Interviewer: This site is mostly beta strand, with greasy side chains lying beside charged ones. How can a binder cover the first kind without stranding the second? The target is a DUF91 domain-containing protein from a Thermoprotei archaeon.

Target sequence: MYHGLKGSKVEVDVIIREGEVVAIEAESYAEEEDVDALALKTRYLERILGKRVAKAYIVAVNISKEALKRAKELGIEAISGNTVG

Starting minibinder, 94 residues: SNSEEYKKLLESISEKLQLKQLSYLLKEAKKKGYNPKKIEEYKKNPPSYEPLNYDTLKKLLEEVGFSKEEQKEILKQNAKFWAKFAKEIKERLQ

Modelled complex:
């Protein structure tokens, strides 16, 4: 099931795949703050859905080296074309 | 179905990436003192919900005032990402 969330300015794509909640965030240029924001959004999603977010992805055309490191620290997977910094 | 959900997911992510790319270009244009008008027009009335094709993006960057060097880098980064986007999303989210 696909959901786009609205209301408290949380915009993230959510799917439920084989019983797991997966959160996806899209950015043109992902910085550390975008990664941190995604982590906060996943906590909010867990409260709304009553389920744990099994996986979170940040999808970005470009991602900074700092954002990539932060994503790894937080267990967020990055899908990007370019790492810059 | 799962196929339909996946297709809608790809379309949603693609649309969001286009809007985020336009927002990024707008921020860069304003920061550099370039002419942001065409970017603002595209944000209000996107030419499609799909990624801007190479020719359209190149014309946009020229009209805004990005240098040839800036255009080359932006176009390269954009093409590199979109060339693998659908494959990467499918492999990780299937």
């Amino acid at each position: 099931m696909y959901h786009g969330l609205k209301g408290s300015k949380v915009e993230v794509d959510v799917i439920i795949r084989e019983g797991e909640v997966v959160a996806i965030e899209a950015e043109s240029y992902a910085e550390e703050e975008d990664v941190d924001a995604l982590a906060l959004k996943t906590r909010y999603l867990e409260r709304i859905l009553g389920k744990r977010v099994a996986k979170a992805y940040i999808v970005a055309v470009n991602i900074s080296k700092e954002a990539l490191k932060r994503a790894k620290e937080l267990g967020i997977e990055a899908i990007s074309g370019n790492t810059v910094g | 179905s799962n196929s339909e959900e996946y297709k809608k997911l790809l379309e949603s992510i693609s649309e969001k990436l286009q809007l985020k790319q336009l927002s990024y270009l707008l921020k860069e244009a304003k920061k550099k003192g370039y002419n942001p008008k065409k970017i603002e027009e595209y944000k209000k009335n996107p030419p499609s919900y799909e990624p801007l094709n190479y020719d359209t993006l190149k014309k946009l960057l020229e009209e805004v005032g990005f240098s040839k060097e800036e255009q080359k880098e932006i176009l390269k980064q954009n093409a590199k990402f979109w060339a693998k986007f659908a494959k990467e999303i499918k492999e990780r989210l299937q």

Designer: The starting design lays its first and fourth helices across those strands. All structures and binding outcomes here are computed estimates, and none has been measured.

Interviewer: Does Q21E/L26A/F85L/L93I give the target a stronger partner?

Designer: No, a far weaker one is predicted, with no reliable pose. In the parent, our best design so far, helix 4 rests Phe85 on target Val59 and Leu93 on target Ile24 and Tyr57. Reshaping both may spoil the fit.

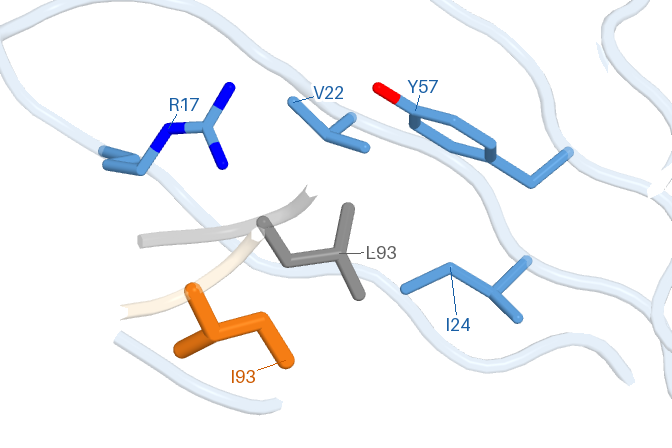
L93I overlaid on the parent's pose near target Ile24 and Tyr57, with old side chains gray, new ones orange and target residues blue. Each close-up shows one of several predicted models, with close polar atoms joined by dashes; some don't hold up in repeat predictions, and the text doesn't count them.

Interviewer: Is E5Y/L17H an upgrade or a downgrade?

Designer: A steep predicted downgrade. In helix 1, Glu5 hydrogen-bonds to the target's backbone at Met1 and Tyr2, and Leu17 lies against its Ala26 and Glu27. Losing the carboxylate or burying a polar histidine could be responsible.

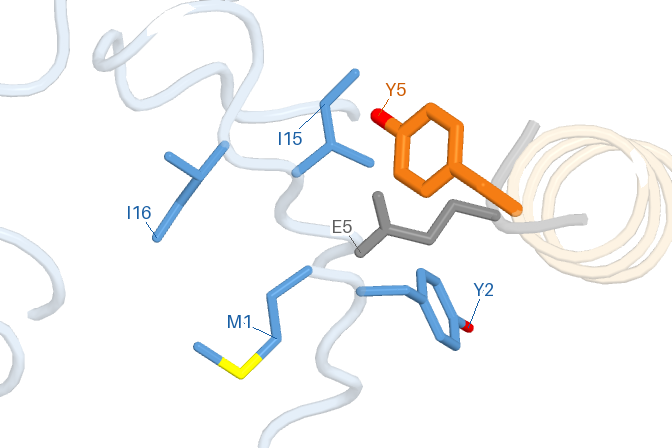
E5Y overlaid on the parent's pose beside target Met1 and Tyr2.

Interviewer: True or false: K16N/K20W/Y24I/F81T costs binding.

Designer: True, the predicted loss is large. The lysines' salt bridges to target Asp13 and Glu27 become impossible, and threonine is small for Phe81's place over target Val59, Ala60, Val61 and Gly81.

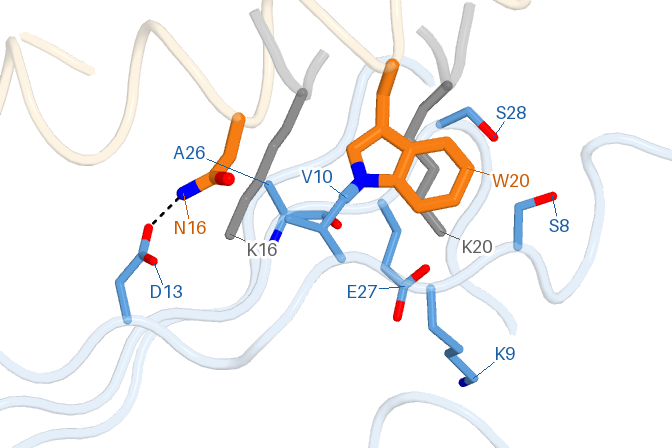
K20W and K16N near target Asp13, Glu27 and Ser28.

Interviewer: Could S12R/K20Y/Q21L/E88Q cost the binder some grip?

Designer: Yes, the modelled grip loosens greatly. Ser12 hydrogen-bonds to target Tyr2 and Asp13, where arginine may fit poorly, and tyrosine cannot replace Lys20's charge opposite target Glu27.

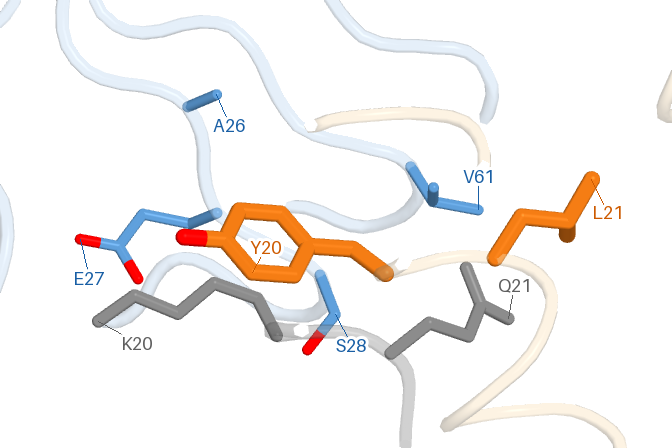
K20Y and Q21L near target Glu27, Ser28 and Val61.

Interviewer: Does L17S/Q77V/I89L/Q94E make a stronger partner?

Designer: No, a much weaker one in the prediction. Serine strips away Leu17's nonpolar bulk, and valine lacks the amide of Gln77, which hydrogen-bonds to target Asn62.

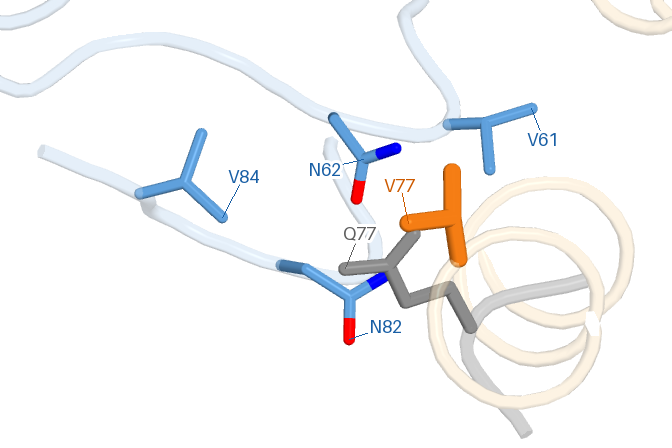
Q77V overlaid on the parent's pose near target Asn62 and Asn82.

Interviewer: L17R/Q94Y: upgrade or downgrade?

Designer: A major computed downgrade. The terminal Gln94 only grazes target Arg17, so I suspect the charge placed where Leu17 meets target Ala26.

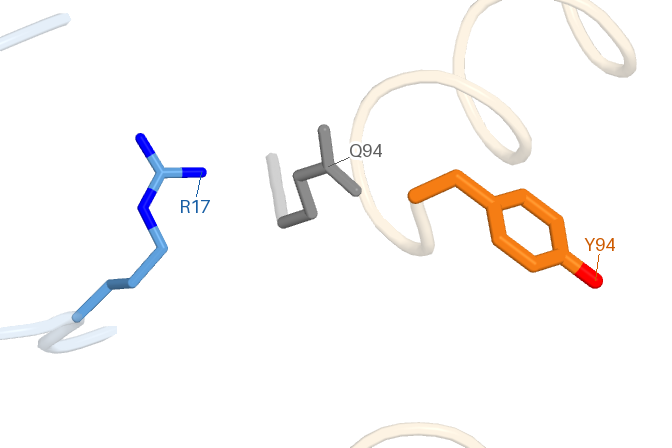
Q94Y overlaid on the parent's pose beside target Arg17.

Interviewer: True or false: L9F/Q21T/Q77W/Q94E sacrifices binding.

Designer: True, and heavily, by prediction. Leu9 nestles among target Tyr2, Asp13, Ile15 and Ile24, where a ring may be too big. Tryptophan also displaces Gln77's amide from the target's asparagines.

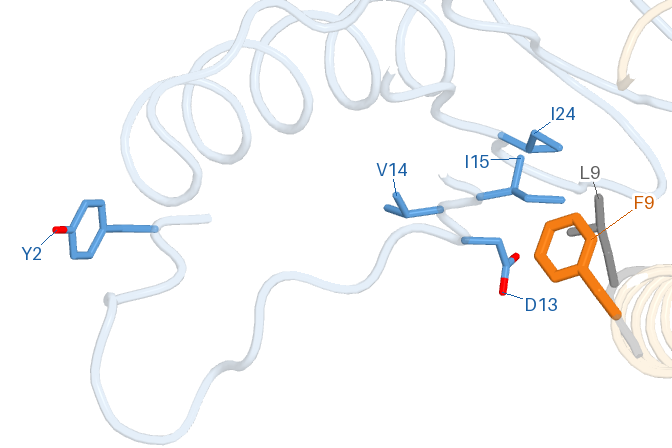
L9F among target Tyr2, Asp13, Ile15 and Ile24.

Interviewer: Could I13F/Y24M/F81G/E88P loosen the grip?

Designer: Yes, drastically in the model. Glycine removes Phe81's broad contact, and proline replaces Glu88, which leans on target Ile79. Both also tend to destabilize helices, so helix 4 itself may suffer.

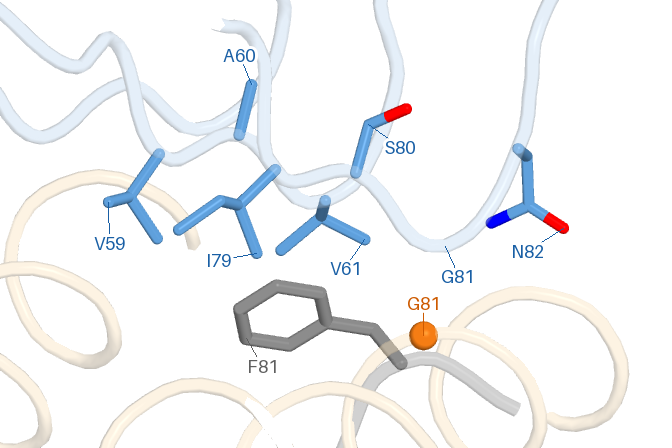
F81G overlaid on the parent's pose over target Val59, Ala60, Val61 and Gly81.

Interviewer: Would L9V/L17W/F85I/R92L give a stronger partner?

Designer: No, it is expected to be far weaker. Three nonpolar contacts change size, and Arg92, lying along target Tyr57 and Ile79, loses reach and charge. Like the earlier candidates, this one yields no trustworthy pose, so the causes remain guesses.

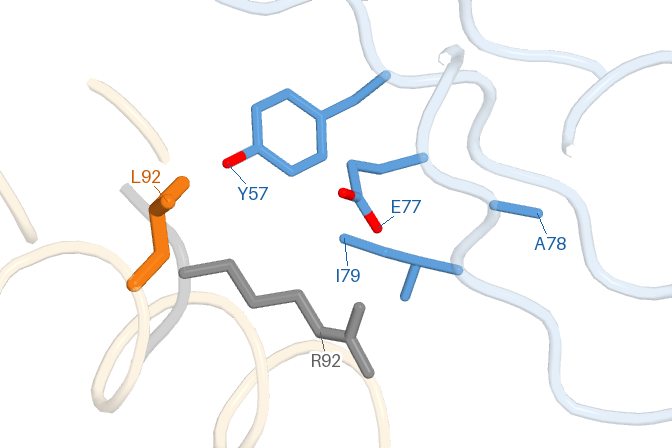
R92L near target Tyr57, Glu77 and Ile79.

Interviewer: Is K84V/L93F an upgrade or a downgrade?

Designer: A predicted upgrade, and it becomes the parent. Phe93 keeps leucine's contacts with target Ile24 and Tyr57 and adds Ile15 and Val22, suggesting this hydrophobic patch has room for a ring. Val84 trades lysine's hydrogen bond to the backbone of target Ser80 for contact with Gly81. Either substitution could contribute.

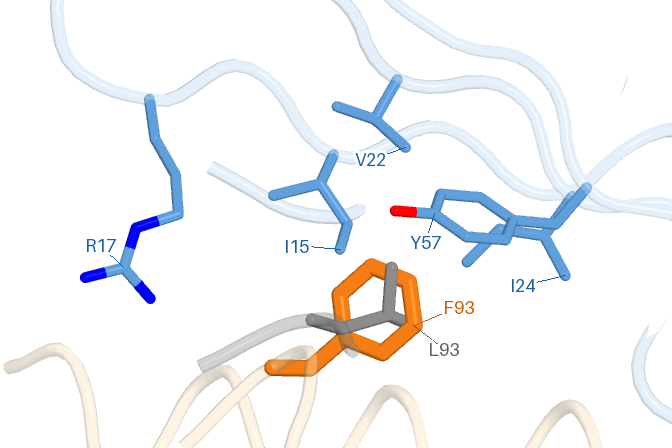
L93F against target Ile15, Val22, Ile24 and Tyr57.

Interviewer: True or false: S12F/I13L/Q21E/E28I costs binding.

Designer: False, it gains predicted binding and is carried forward. Phe12 gives up serine's hydrogen bonds and rests on target Asp13, while Glu21 settles against target Ser28 and Val61, which glutamine only brushed. Leu13 eases off target Ile24, and Ile28 makes no lasting contact. Added surface at binder positions 12 and 21 may outweigh the losses.

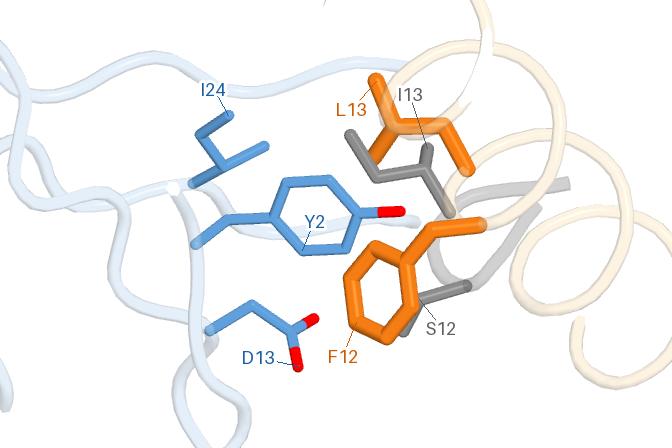
S12F and I13L near target Tyr2, Asp13 and Ile24.

Interviewer: Could Y24R/Q94N cost some grip?

Designer: No, the computed grip stays about the same, and the parent stands. Arginine lies along target Ser28 and Tyr29 as tyrosine did, and Asn94, like glutamine, hardly reaches target Arg17.

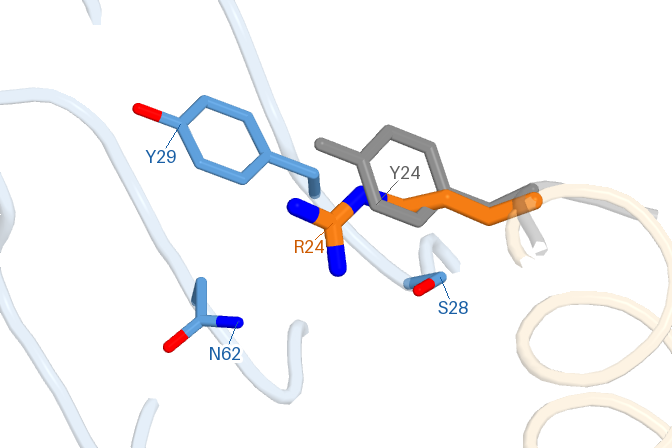
Y24R beside target Ser28 and Tyr29.

Interviewer: Does K8R/R92I make a stronger partner?

Designer: No, a weaker one is predicted. Binder position 8 loses only a glancing touch on target Tyr2. Ile92 still meets target Tyr57 and Ile79 but forfeits the salt bridge that the parent's Arg92 makes with target Glu77, and neighboring Phe93 slips off target Ile24. The lost charge pair is a plausible cause.

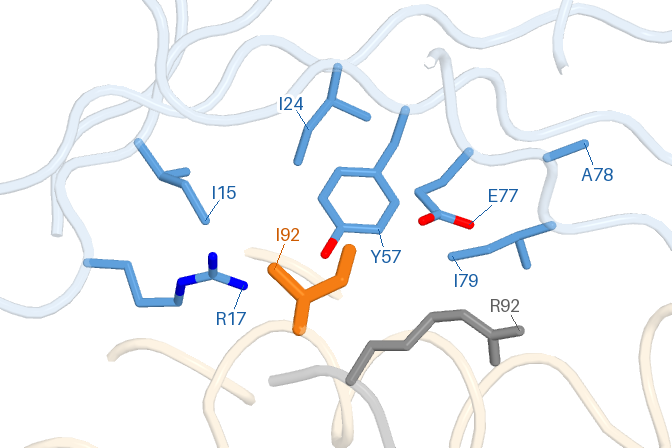
R92I near target Tyr57, Glu77 and Ile79.

Interviewer: L9W/K80E/R92E/F93Y: upgrade or downgrade?

Designer: A severe predicted downgrade, without a credible pose. Glu92 would face like-charged target Glu77, Tyr93 brings a hydroxyl to a greasy patch, and Trp9 may crowd target Ile15. Lys80's hydrogen bond to target Asn82 is also at risk.

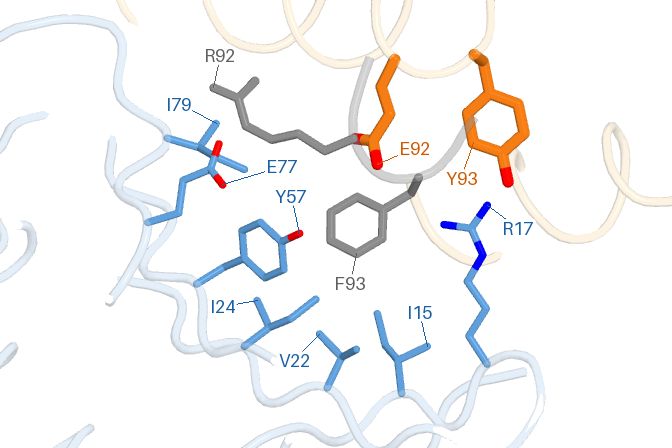
F93Y and R92E overlaid on the parent's pose near target Ile15, Tyr57 and Glu77.

Interviewer: True or false: L17F/Q94M loses binding.

Designer: True, the model loses a great deal and finds no dependable pose. Leu17 now sits against target Ala26 and Val59, while Gln94 remains peripheral. Phenylalanine is hydrophobic too, so shape seems to matter here.

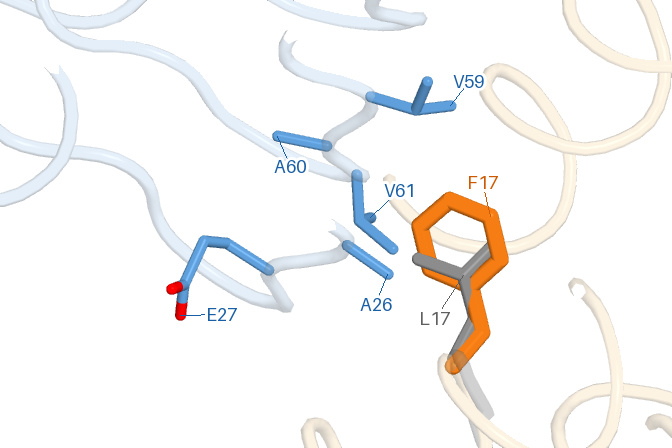
L17F near target Ala26 and Val59.

Interviewer: Could Y24R/L25H/K72D/L75V loosen the grip?

Designer: No, the predicted grip tightens, making this the parent. Arg24 keeps tyrosine's contacts, and the other three have no steady hold on the target. Elsewhere, Glu5 bonds to the backbone of target Met1, Lys20 meets target Ser28, and Phe85 regains target Val59. Y24R made no evident difference alongside Q94N, so the others may act indirectly, but the contacts don't show how.

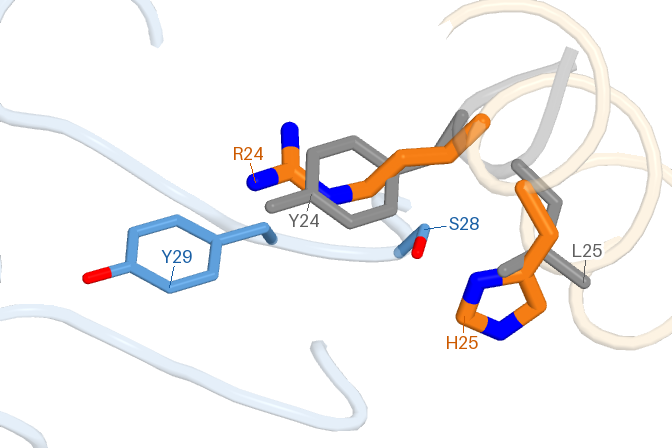
Y24R and L25H near target Ser28 and Tyr29.

Interviewer: Does F12Y/L17R/N78M/R92N give a stronger partner?

Designer: No, a far weaker one by prediction, with no settled pose. Arg17 in the binder would push charge toward target Ala26 and Val59, and Asn92 cannot form a salt bridge with target Glu77.

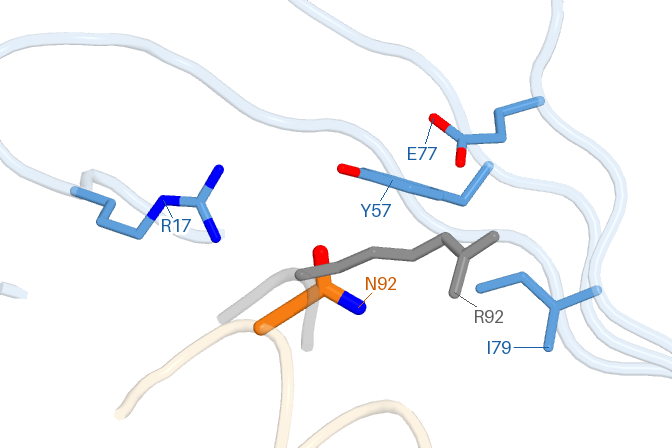
R92N near target Tyr57, Glu77 and Ile79.

Interviewer: Is L17A/P51A an upgrade or a downgrade?

Designer: A large predicted downgrade, again with the pose uncertain. Alanine probably leaves a gap where Leu17 meets target Ala26 and Val59. Pro51 sits in a loop with no stable target contact, though changing it could affect the fold.

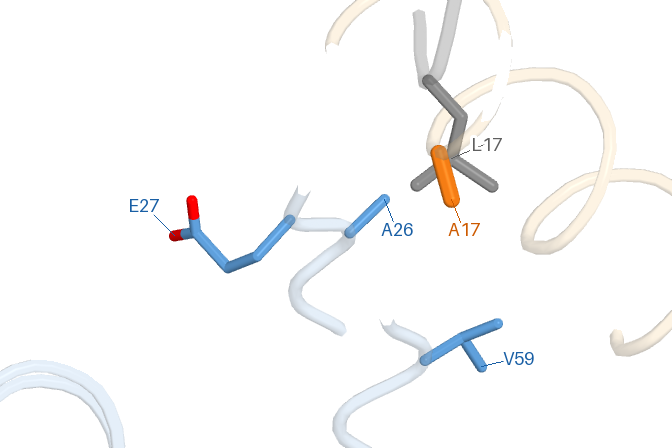
L17A near target Ala26 and Val59.

Interviewer: Which design comes out best overall?

Designer: The one combining K84V/L93F, S12F/I13L/Q21E/E28I and Y24R/L25H/K72D/L75V. Its predicted binding is far better than the starting design's, and its interface is modelled with confidence.

Final sequence: SNSEEYKKLLEFLSEKLQLKELSRHLKIAKKKGYNPKKIEEYKKNPPSYEPLNYDTLKKLLEEVGFSKEEQDEIVKQNAKFWAVFAKEIKERFQ

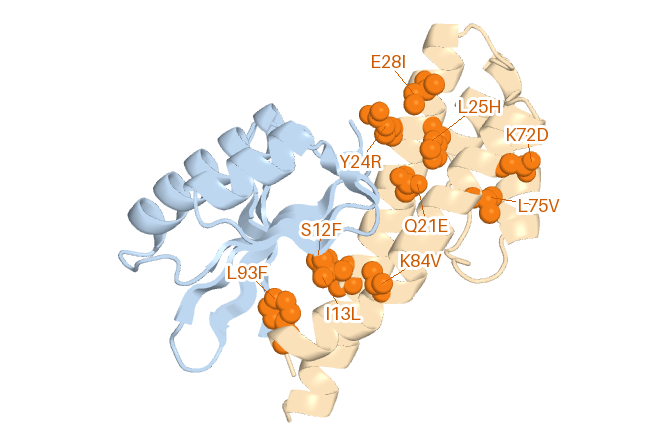
The final complex, with the target pale blue, the binder pale orange and side chains that differ from the start as orange spheres.

Interviewer: So what does this target want from a binder?

Designer: The predictions favor well-fitted hydrophobic side chains over the strands. Leu9 covers target Ile15 and Ile24, Leu17 covers Ala26 and Val59, Phe81 spans Val59 to Val61 and Gly81, Phe85 adds to Val59, and Phe93 fills the patch of Ile15, Val22, Ile24 and Tyr57. Phe12 lies over target Tyr2 and Asp13.

Around these, they favor matched polar partners: Lys16 for target Asp13, Arg92 for target Glu77, Gln77 for target Asn62 and Asn82, and Glu21 for target Ser28. Binder position 24 accepts tyrosine or arginine.

They argue against replacing Leu17, since every candidate that does so fares far worse, whether the newcomer is small, aromatic or charged. Resizing Leu9, shrinking Phe81 and removing Arg92's positive charge also look unfavorable. Each of these substitutions comes with others, so the individual preferences remain inferences.